# A nanobody against a LysR family transcriptional regulator

The target is a LysR family transcriptional regulator from Gammaproteobacteria.

Target sequence: MDIHTLSVFIEVARSGSFSRAAENLYLTQPAVSKRIAALESELSAPLFNRIGRNISLTEAGEILLPKALQMIADADEMQRAVTVSQTISAASC

Starting nanobody, numbered sequentially along the chain: QVQLQESGGGLVQAGGSLRLSCAVSGISVRDSLLYWYRQAPGKQRELVAIILASGSTYYADSAKGRFTISRDNTKNTVYLQMDNLKPEDTAVYYCNAYIDFRHYWGQGTQVTVSS

The two are predicted to dock like this:
Amino acid sequence: MDIHTLSVFIEVARSGSFSRAAENLYLTQPAVSKRIAALESELSAPLFNRIGRNISLTEAGEILLPKALQMIADADEMQRAVTVSQTISAASC
Amino acid sequence: QVQLQESGGGLVQAGGSLRLSCAVSGISVRDSLLYWYRQAPGKQRELVAIILASGSTYYADSAKGRFTISRDNTKNTVYLQMDNLKPEDTAVYYCNAYIDFRHYWGQGTQVTVSS
Repeated sequence: MDIHTLSVFIEVARSGSFSRAAENLYLTQPAVSKRIAALESELSAPLFNRIGRNISLTEAGEILLPKALQMIADADEMQRAVTVSQTISAASC
Repeated sequence: QVQLQESGGGLVQAGGSLRLSCAVSGISVRDSLLYWYRQAPGKQRELVAIILASGSTYYADSAKGRFTISRDNTKNTVYLQMDNLKPEDTAVYYCNAYIDFRHYWGQGTQVTVSS
């Protein structure tokens, strides 16, 4: 499980469509589906219901979504914190 | 240029209500995953509420039954209605958007709940 795979999960959840997520991520739909299937296998739970044409989160998907958003935000913050520290150190001191 | 601008924060007594607004430009609220998180001094940030492009909403346990996330696609604005506020709700509240593999967040608005 990595940050890129979680970002793919969030995009499918956001758009409600594997095809639209693939377009927005500049990936093929099979590549998106493969990453989601790998994540589901790793977690041993389905993350989406595919009832008719609608895509919705399973209970496991509902648990994962806020945690995935937090993890990606934490990664971005860690990167910004290091970048700001380096810039402040070089400029101020 | 994507910009998120929070407003509506302030000082409120415990048991009171506030409505936060997040004016969004540069991206469509209709197409975005929008969420609010908050961070109190010395604490980790906490995700409070999420609204998906479909309109589906999700809340942290600390917010369920008290907070409501909503959006107005015509004004390109996201809201957080906060009712029955408690001193532990005191934090800076940030509006956030996710679209195109990117996270966007605003500068935050302070909410202070006095006992």

Every structure and every effect on binding described here comes from computation, not from experiment.

## The aromatic side chains of the CDRs

Step 1. If we swap in D31E+Y58D+Y98F, does the binder hold onto the target any differently?

Prediction: Yes, it loses hold. In the baseline, the binder's Asp31 in CDR1 makes a backbone hydrogen bond with target Arg14, its Tyr58 in CDR2 lies against target Leu57 and Glu62, and its Tyr98 in CDR3 rests on target Ile10. The variant has no reliable modelled pose. An aspartate near target Glu62 could be repelled, but the three substitutions cannot be judged separately.

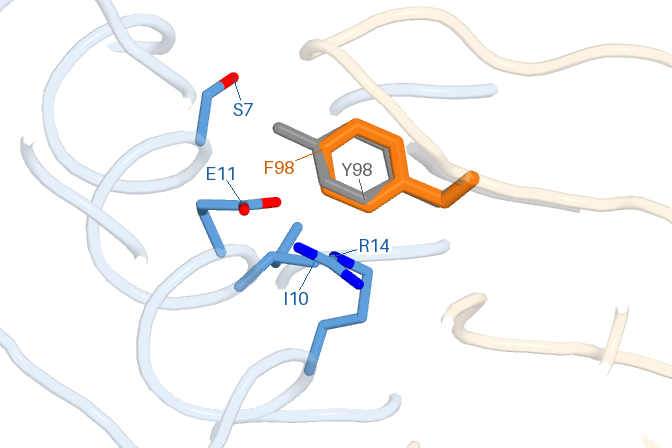
Y98F, with the variant laid onto the earlier design's pose, near target Ser7, Ile10, Glu11 and Arg14 (old side chain gray, new one orange, target residues blue). Throughout, dashed lines are the polar contacts of just the one model drawn; the text follows the consensus of the predictions, so the two can differ.

Step 2. Would Y58K help or hurt the interaction with the target?

Prediction: Hurt. A lysine might seem a natural partner for target Glu62, yet no convincing complex emerges. The tyrosine it replaces also covers target Leu57, so this spot probably values nonpolar contact more than a complementary charge.

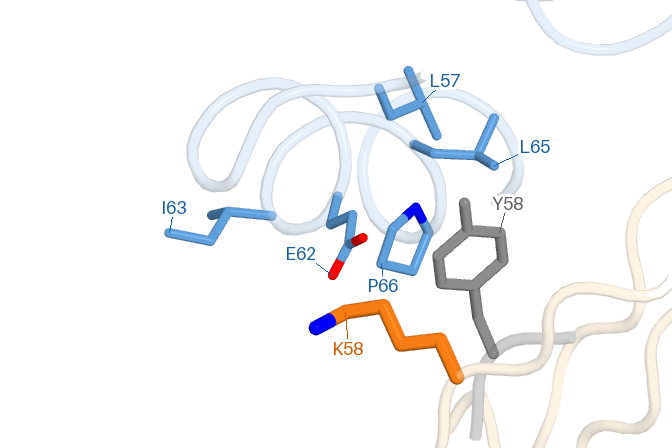
Y58K beside target Leu57, Glu62, Ile63, Leu65 and Pro66.

Step 3. Is it true, as a colleague thinks, that Y35N+L52H+F101Y binds more poorly than the baseline?

Prediction: Yes, the colleague is right. In the baseline binder, Tyr35 sits on target Leu69, Leu52 grazes target Ala13, Leu57 and Leu65, and Phe101 meets target Ser7 and Leu25. Each substitution adds polarity at a largely nonpolar contact. That may matter, but the variant's placement is too uncertain to show which is responsible.

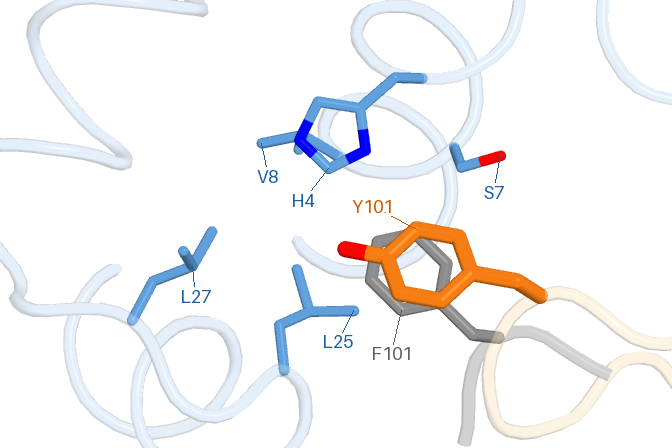
F101Y among target His4, Ser7, Val8, Leu25 and Leu27.

## The target's Arg14 and nonpolar patches

Step 4. True or false: A53I would cost the binder some of its binding.

Prediction: False; binding is retained at about the same level. The binder's Ala53 in CDR2 only brushes target Arg14, whereas isoleucine settles against it. Extra nonpolar contact here seems to be tolerated without being rewarded, and the baseline keeps alanine.

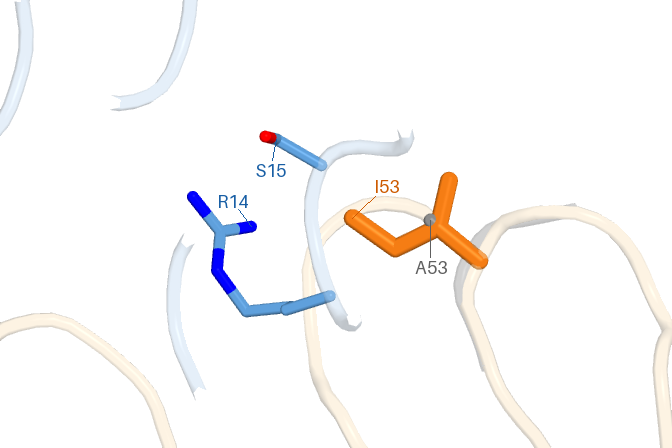
A53I next to target Arg14 and Ser15.

Step 5. Does the binder's hold change with Y98N+I99P+F101L?

Prediction: Yes, it weakens, and no dependable pose is found. CDR3 gives up the rings that lie on target Ile10 and on target Ser7 and Leu25. The binder's Ile99 has no steady contact to lose, but proline restricts the backbone and could reshape the loop. Either effect might contribute.

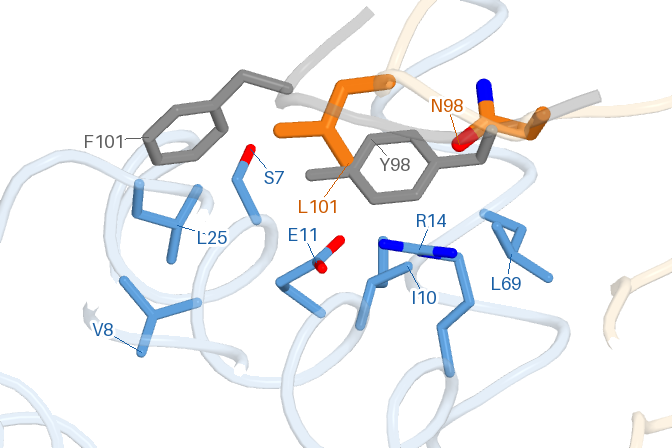
Y98N and F101L with target Ser7, Val8, Ile10, Glu11, Arg14, Leu25 and Leu69.

Step 6. Would I50T help or hurt?

Prediction: Hurt. The binder's Ile50 in CDR2 nestles against target Leu65, Pro66 and Leu69, a nonpolar patch on a helix. Threonine is smaller and brings a hydroxyl that those side chains cannot satisfy. The variant cannot be placed with confidence, which suggests that this patch needs a sizeable hydrophobic partner.

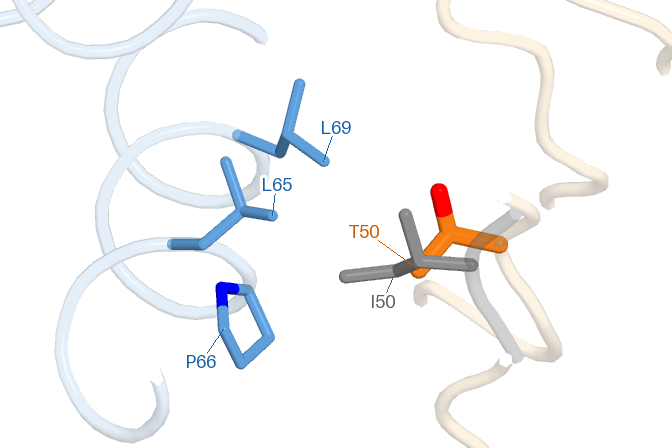
I50T facing target Leu65, Pro66 and Leu69.

Step 7. A colleague expects L33T+Y35R+L52I+F101V to bind more poorly than the baseline. Is that so?

Prediction: Yes, and the pose is unresolved. The baseline binder's Leu33 spans target Arg14 and Leu69, and its Tyr35 also covers that leucine. The variant offers a small polar group and a charge instead, alters the light contact at binder position 52, and shrinks the side chain facing target Leu25. Poorer nonpolar coverage is a plausible cause, though no single substitution can be blamed.

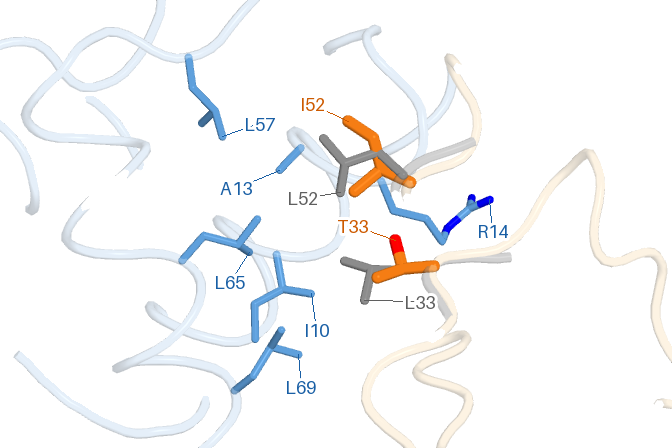
L33T and L52I, with the variant laid onto the earlier design's pose, near target Ile10, Ala13, Arg14, Leu57, Leu65 and Leu69.

## CDR2 and the helix bearing target Leu65

Step 8. True or false: Y58I would cost the binder some binding.

Prediction: False; it gains binding, and Y58I enters the baseline. Where tyrosine lies on target Leu57 and Glu62, isoleucine contacts target Glu62 and Leu65. A compact, branched hydrophobe apparently fits this helix better than the ring does. The result also agrees with the setbacks for variants carrying lysine or aspartate here.

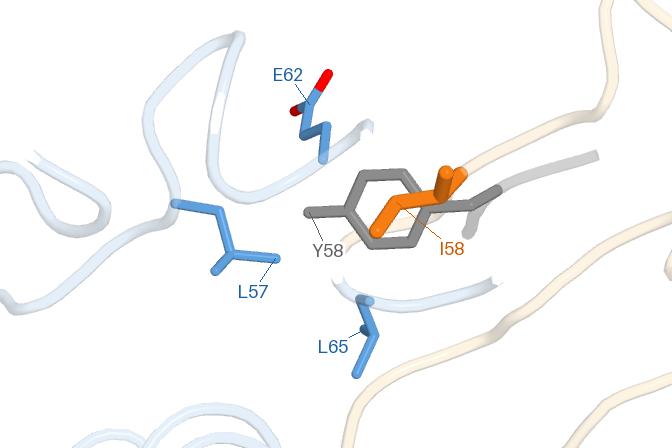
Y58I alongside target Leu57, Glu62 and Leu65.

Step 9. If we swap in S32A+I50L+H103N, does the binder hold on any differently?

Prediction: Yes, it holds on better, and all three are carried forward. Binder position 32 still only skims target Arg14. The binder's Leu50 keeps target Leu65 and Pro66 but lets go of Leu69. In CDR3, histidine's packing on target Ile72 gives way to asparagine's faint contacts with target Leu69, Ile72, Ala73 and Asp76. Elsewhere, the binder's framework Arg45 gains a backbone hydrogen bond with target Gln70. The binder may be seating itself differently, but the gain belongs to the set.

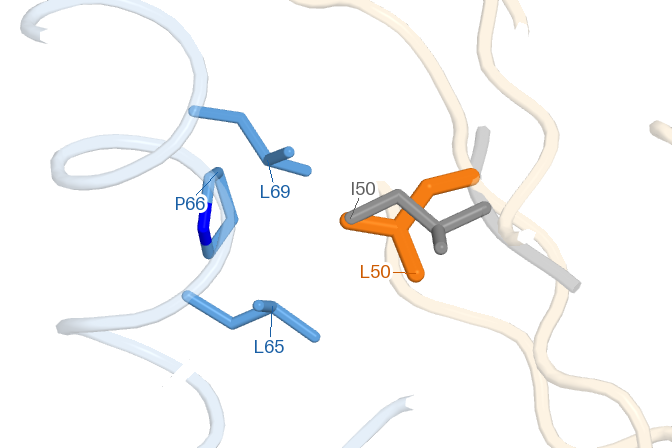
I50L opposite target Leu65, Pro66 and Leu69.

## CDR3 and the target's N-terminal region

Step 10. Would D100G help or hurt the interaction?

Prediction: Neither, really. At this CDR3 position, neither aspartate nor glycine makes lasting contact with the target. Removing the charge and freeing the backbone seem to matter little in this setting, so the baseline is unchanged.

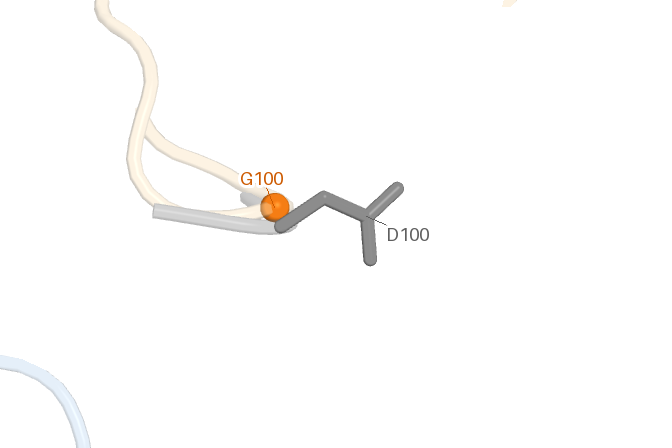
D100G, with no target residue close enough to be drawn.

Step 11. Is a colleague right that Y35F+I99Y+F101I+N103Q binds more poorly than the baseline?

Prediction: Yes. The binder's Phe35 still covers target Leu69, and its Tyr99, like the isoleucine before it, hardly reaches target Arg14. However, its Phe101 now lies on target Glu11, Asn24 and Leu25, and isoleucine loses the Glu11 contact. Binder Gln103 grazes just target Leu69 and Ala73, while binder Leu33 slips off Leu69. This general thinning of contact may account for the decline.

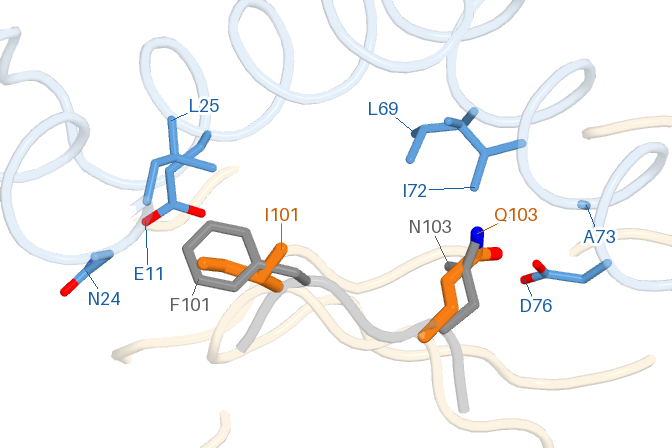
F101I and N103Q with target Glu11, Asn24, Leu25, Leu69, Ile72, Ala73 and Asp76.

Step 12. True or false: R30S+Y35N+Y98R+D100G would cost the binder some binding.

Prediction: False; it gains a great deal, and this variant becomes the baseline. The binder's Arg98 trades tyrosine's packing on target Ile10 and Leu69 for a hydrogen bond to target Ser7. Its Gly100 now makes a backbone hydrogen bond with target Glu11. Its Asn35 mostly withdraws from target Leu69, and its position 30 stays out of steady contact.

In the binder's framework, Tyr37 meets target Ala73 and Leu47 gains a backbone hydrogen bond with target Gln70. There are apparent costs too: binder Arg45 nears the like charge of target Arg80, binder Leu33 leaves target Leu65, and binder Phe101 leaves target Glu11 and Asn24. D100G is neutral alone and Y35N belongs to the weaker variant of step 3, so the benefit may depend on the combination.

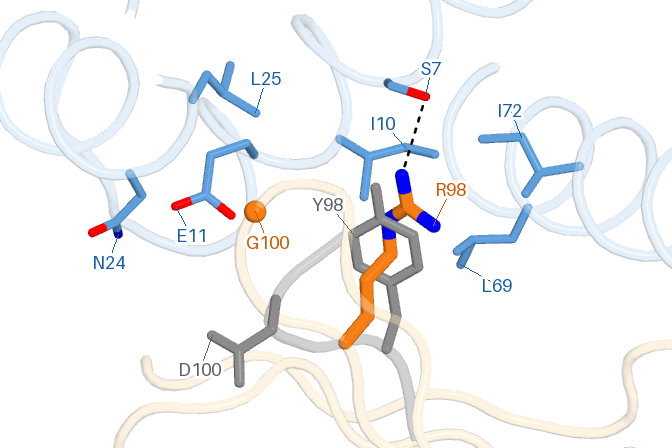
Y98R and D100G amid target Ser7, Ile10, Glu11, Asn24, Leu25, Leu69 and Ile72.

## The loops around target Glu11 and Arg14

Step 13. Does swapping in A53T change the binder's hold?

Prediction: Yes, it holds on better, and threonine joins the baseline. Alanine scarcely reaches target Arg14, but threonine both leans on it and hydrogen bonds to its backbone. The neighboring binder Leu52 also closes onto target Ala13. Since isoleucine gives packing without benefit in step 4, albeit on an earlier baseline, the hydroxyl is the likely advantage.

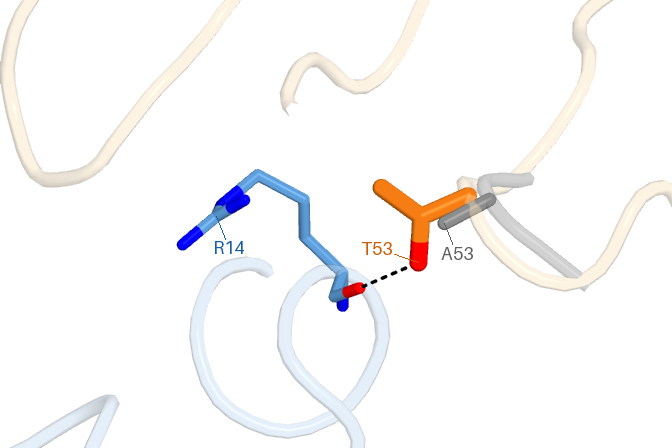
A53T beside target Arg14.

Step 14. Would N35Y+I58Y+I99M+G100S help or hurt?

Prediction: Hurt, and badly, with no trustworthy pose left. Tyrosines return at binder position 35, near target Leu69, and at 58, where isoleucine now rests on target Glu62 and Pro66. CDR3 loses the isoleucine lying against target Arg14 and the glycine bonded to target Glu11. Reversing the gain of step 8 probably contributes, but the shares are unknown.

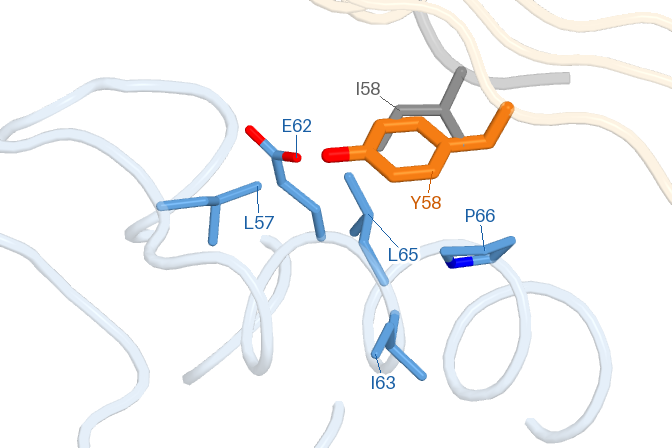
I58Y near target Leu57, Glu62, Ile63, Leu65 and Pro66.

Step 15. Is it true, as a colleague suspects, that G100H binds more poorly than the baseline?

Prediction: Yes, it does. Histidine keeps the backbone hydrogen bond with target Glu11, adds hydrogen bonds to target Glu11 and Arg14, and touches target Asn24. The only contact lost is between binder Phe101 and target His4, so the contacts do not readily explain the drop. Perhaps the loop, in its present pose, needs glycine's flexibility.

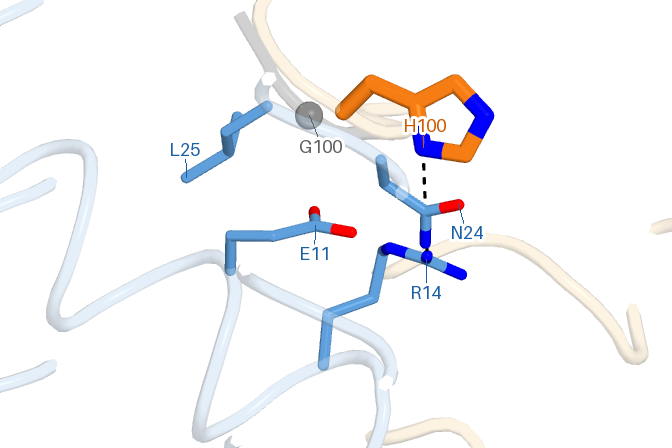
G100H among target Glu11, Arg14, Asn24 and Leu25.

Step 16. True or false: L50I+T53S+I58Y+F101S would cost the binder some binding.

Prediction: True, and the loss is large. The binder's Ile50 regains target Leu69, and its Tyr58 covers target Leu57, Glu62 and Leu65 in place of Glu62 and Pro66. Its Ser53 keeps the bond to the backbone of target Arg14 but loses the packing, and its Leu52 leaves target Ala13. Serine at binder position 101 replaces the ring's contact with target His4, Ser7 and Leu25 with a mere brush against Asn24 and Leu25. Losing that ring is a reasonable suspect, though it is never tested alone.

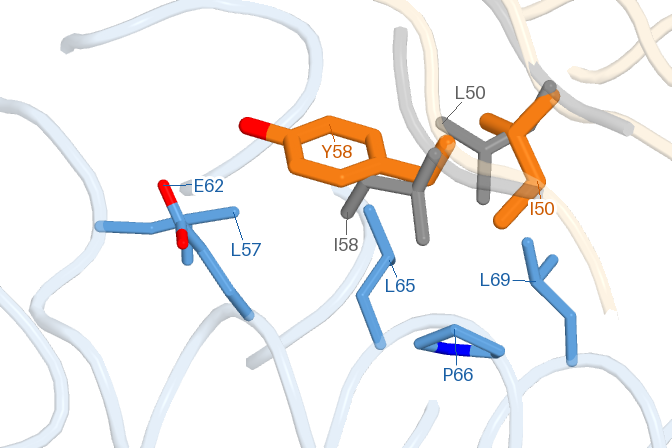
I58Y and L50I with target Leu57, Glu62, Leu65, Pro66 and Leu69.

## The interface as a whole

The best design is the baseline from step 13, carrying R30S+S32A+Y35N+I50L+A53T+Y58I+Y98R+D100G+H103N. It is predicted to bind far better than the starting nanobody, with a confidently modelled interface.

Final sequence: QVQLQESGGGLVQAGGSLRLSCAVSGISVSDALLNWYRQAPGKQRELVALILTSGSTIYADSAKGRFTISRDNTKNTVYLQMDNLKPEDTAVYYCNARIGFRNYWGQGTQVTVSS

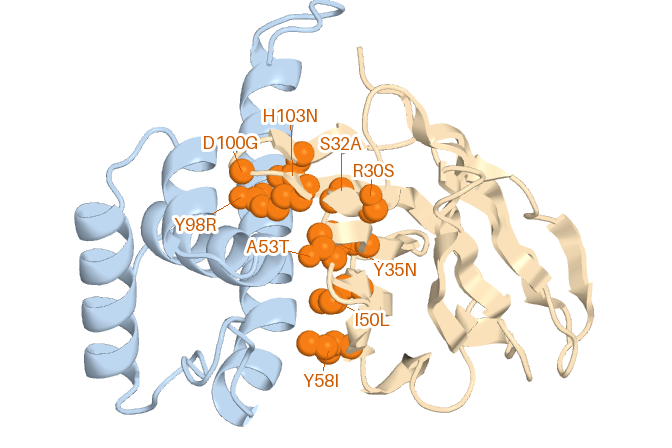
The whole final complex, with the target pale blue, the binder pale orange and side chains that differ from the start as orange spheres.

What does this target want? Along its helix from Glu62 to Ala73, the predictions favor nonpolar cover from the binder's Leu33, Leu47, Leu50, Leu52 and Ile58, together with Tyr37. Binder Arg45 and Leu47 add backbone hydrogen bonds with target Gln70.

Around target Arg14, they favor a small side chain that can both pack and hydrogen bond, as binder Thr53 does, supported by binder Asp31, Leu33 and Ile99. In CDR3, the favored combination is Arg98 bonding to target Ser7, Gly100 bonding to target Glu11, and Phe101 lying on target His4, Ser7 and Leu25. Every variant that replaces this phenylalanine fares worse, although each carries other substitutions too.

The predictions argue against a charge or a return to tyrosine at binder position 58, a small polar residue at 50, and histidine in place of Gly100, however many new contacts it seems to offer.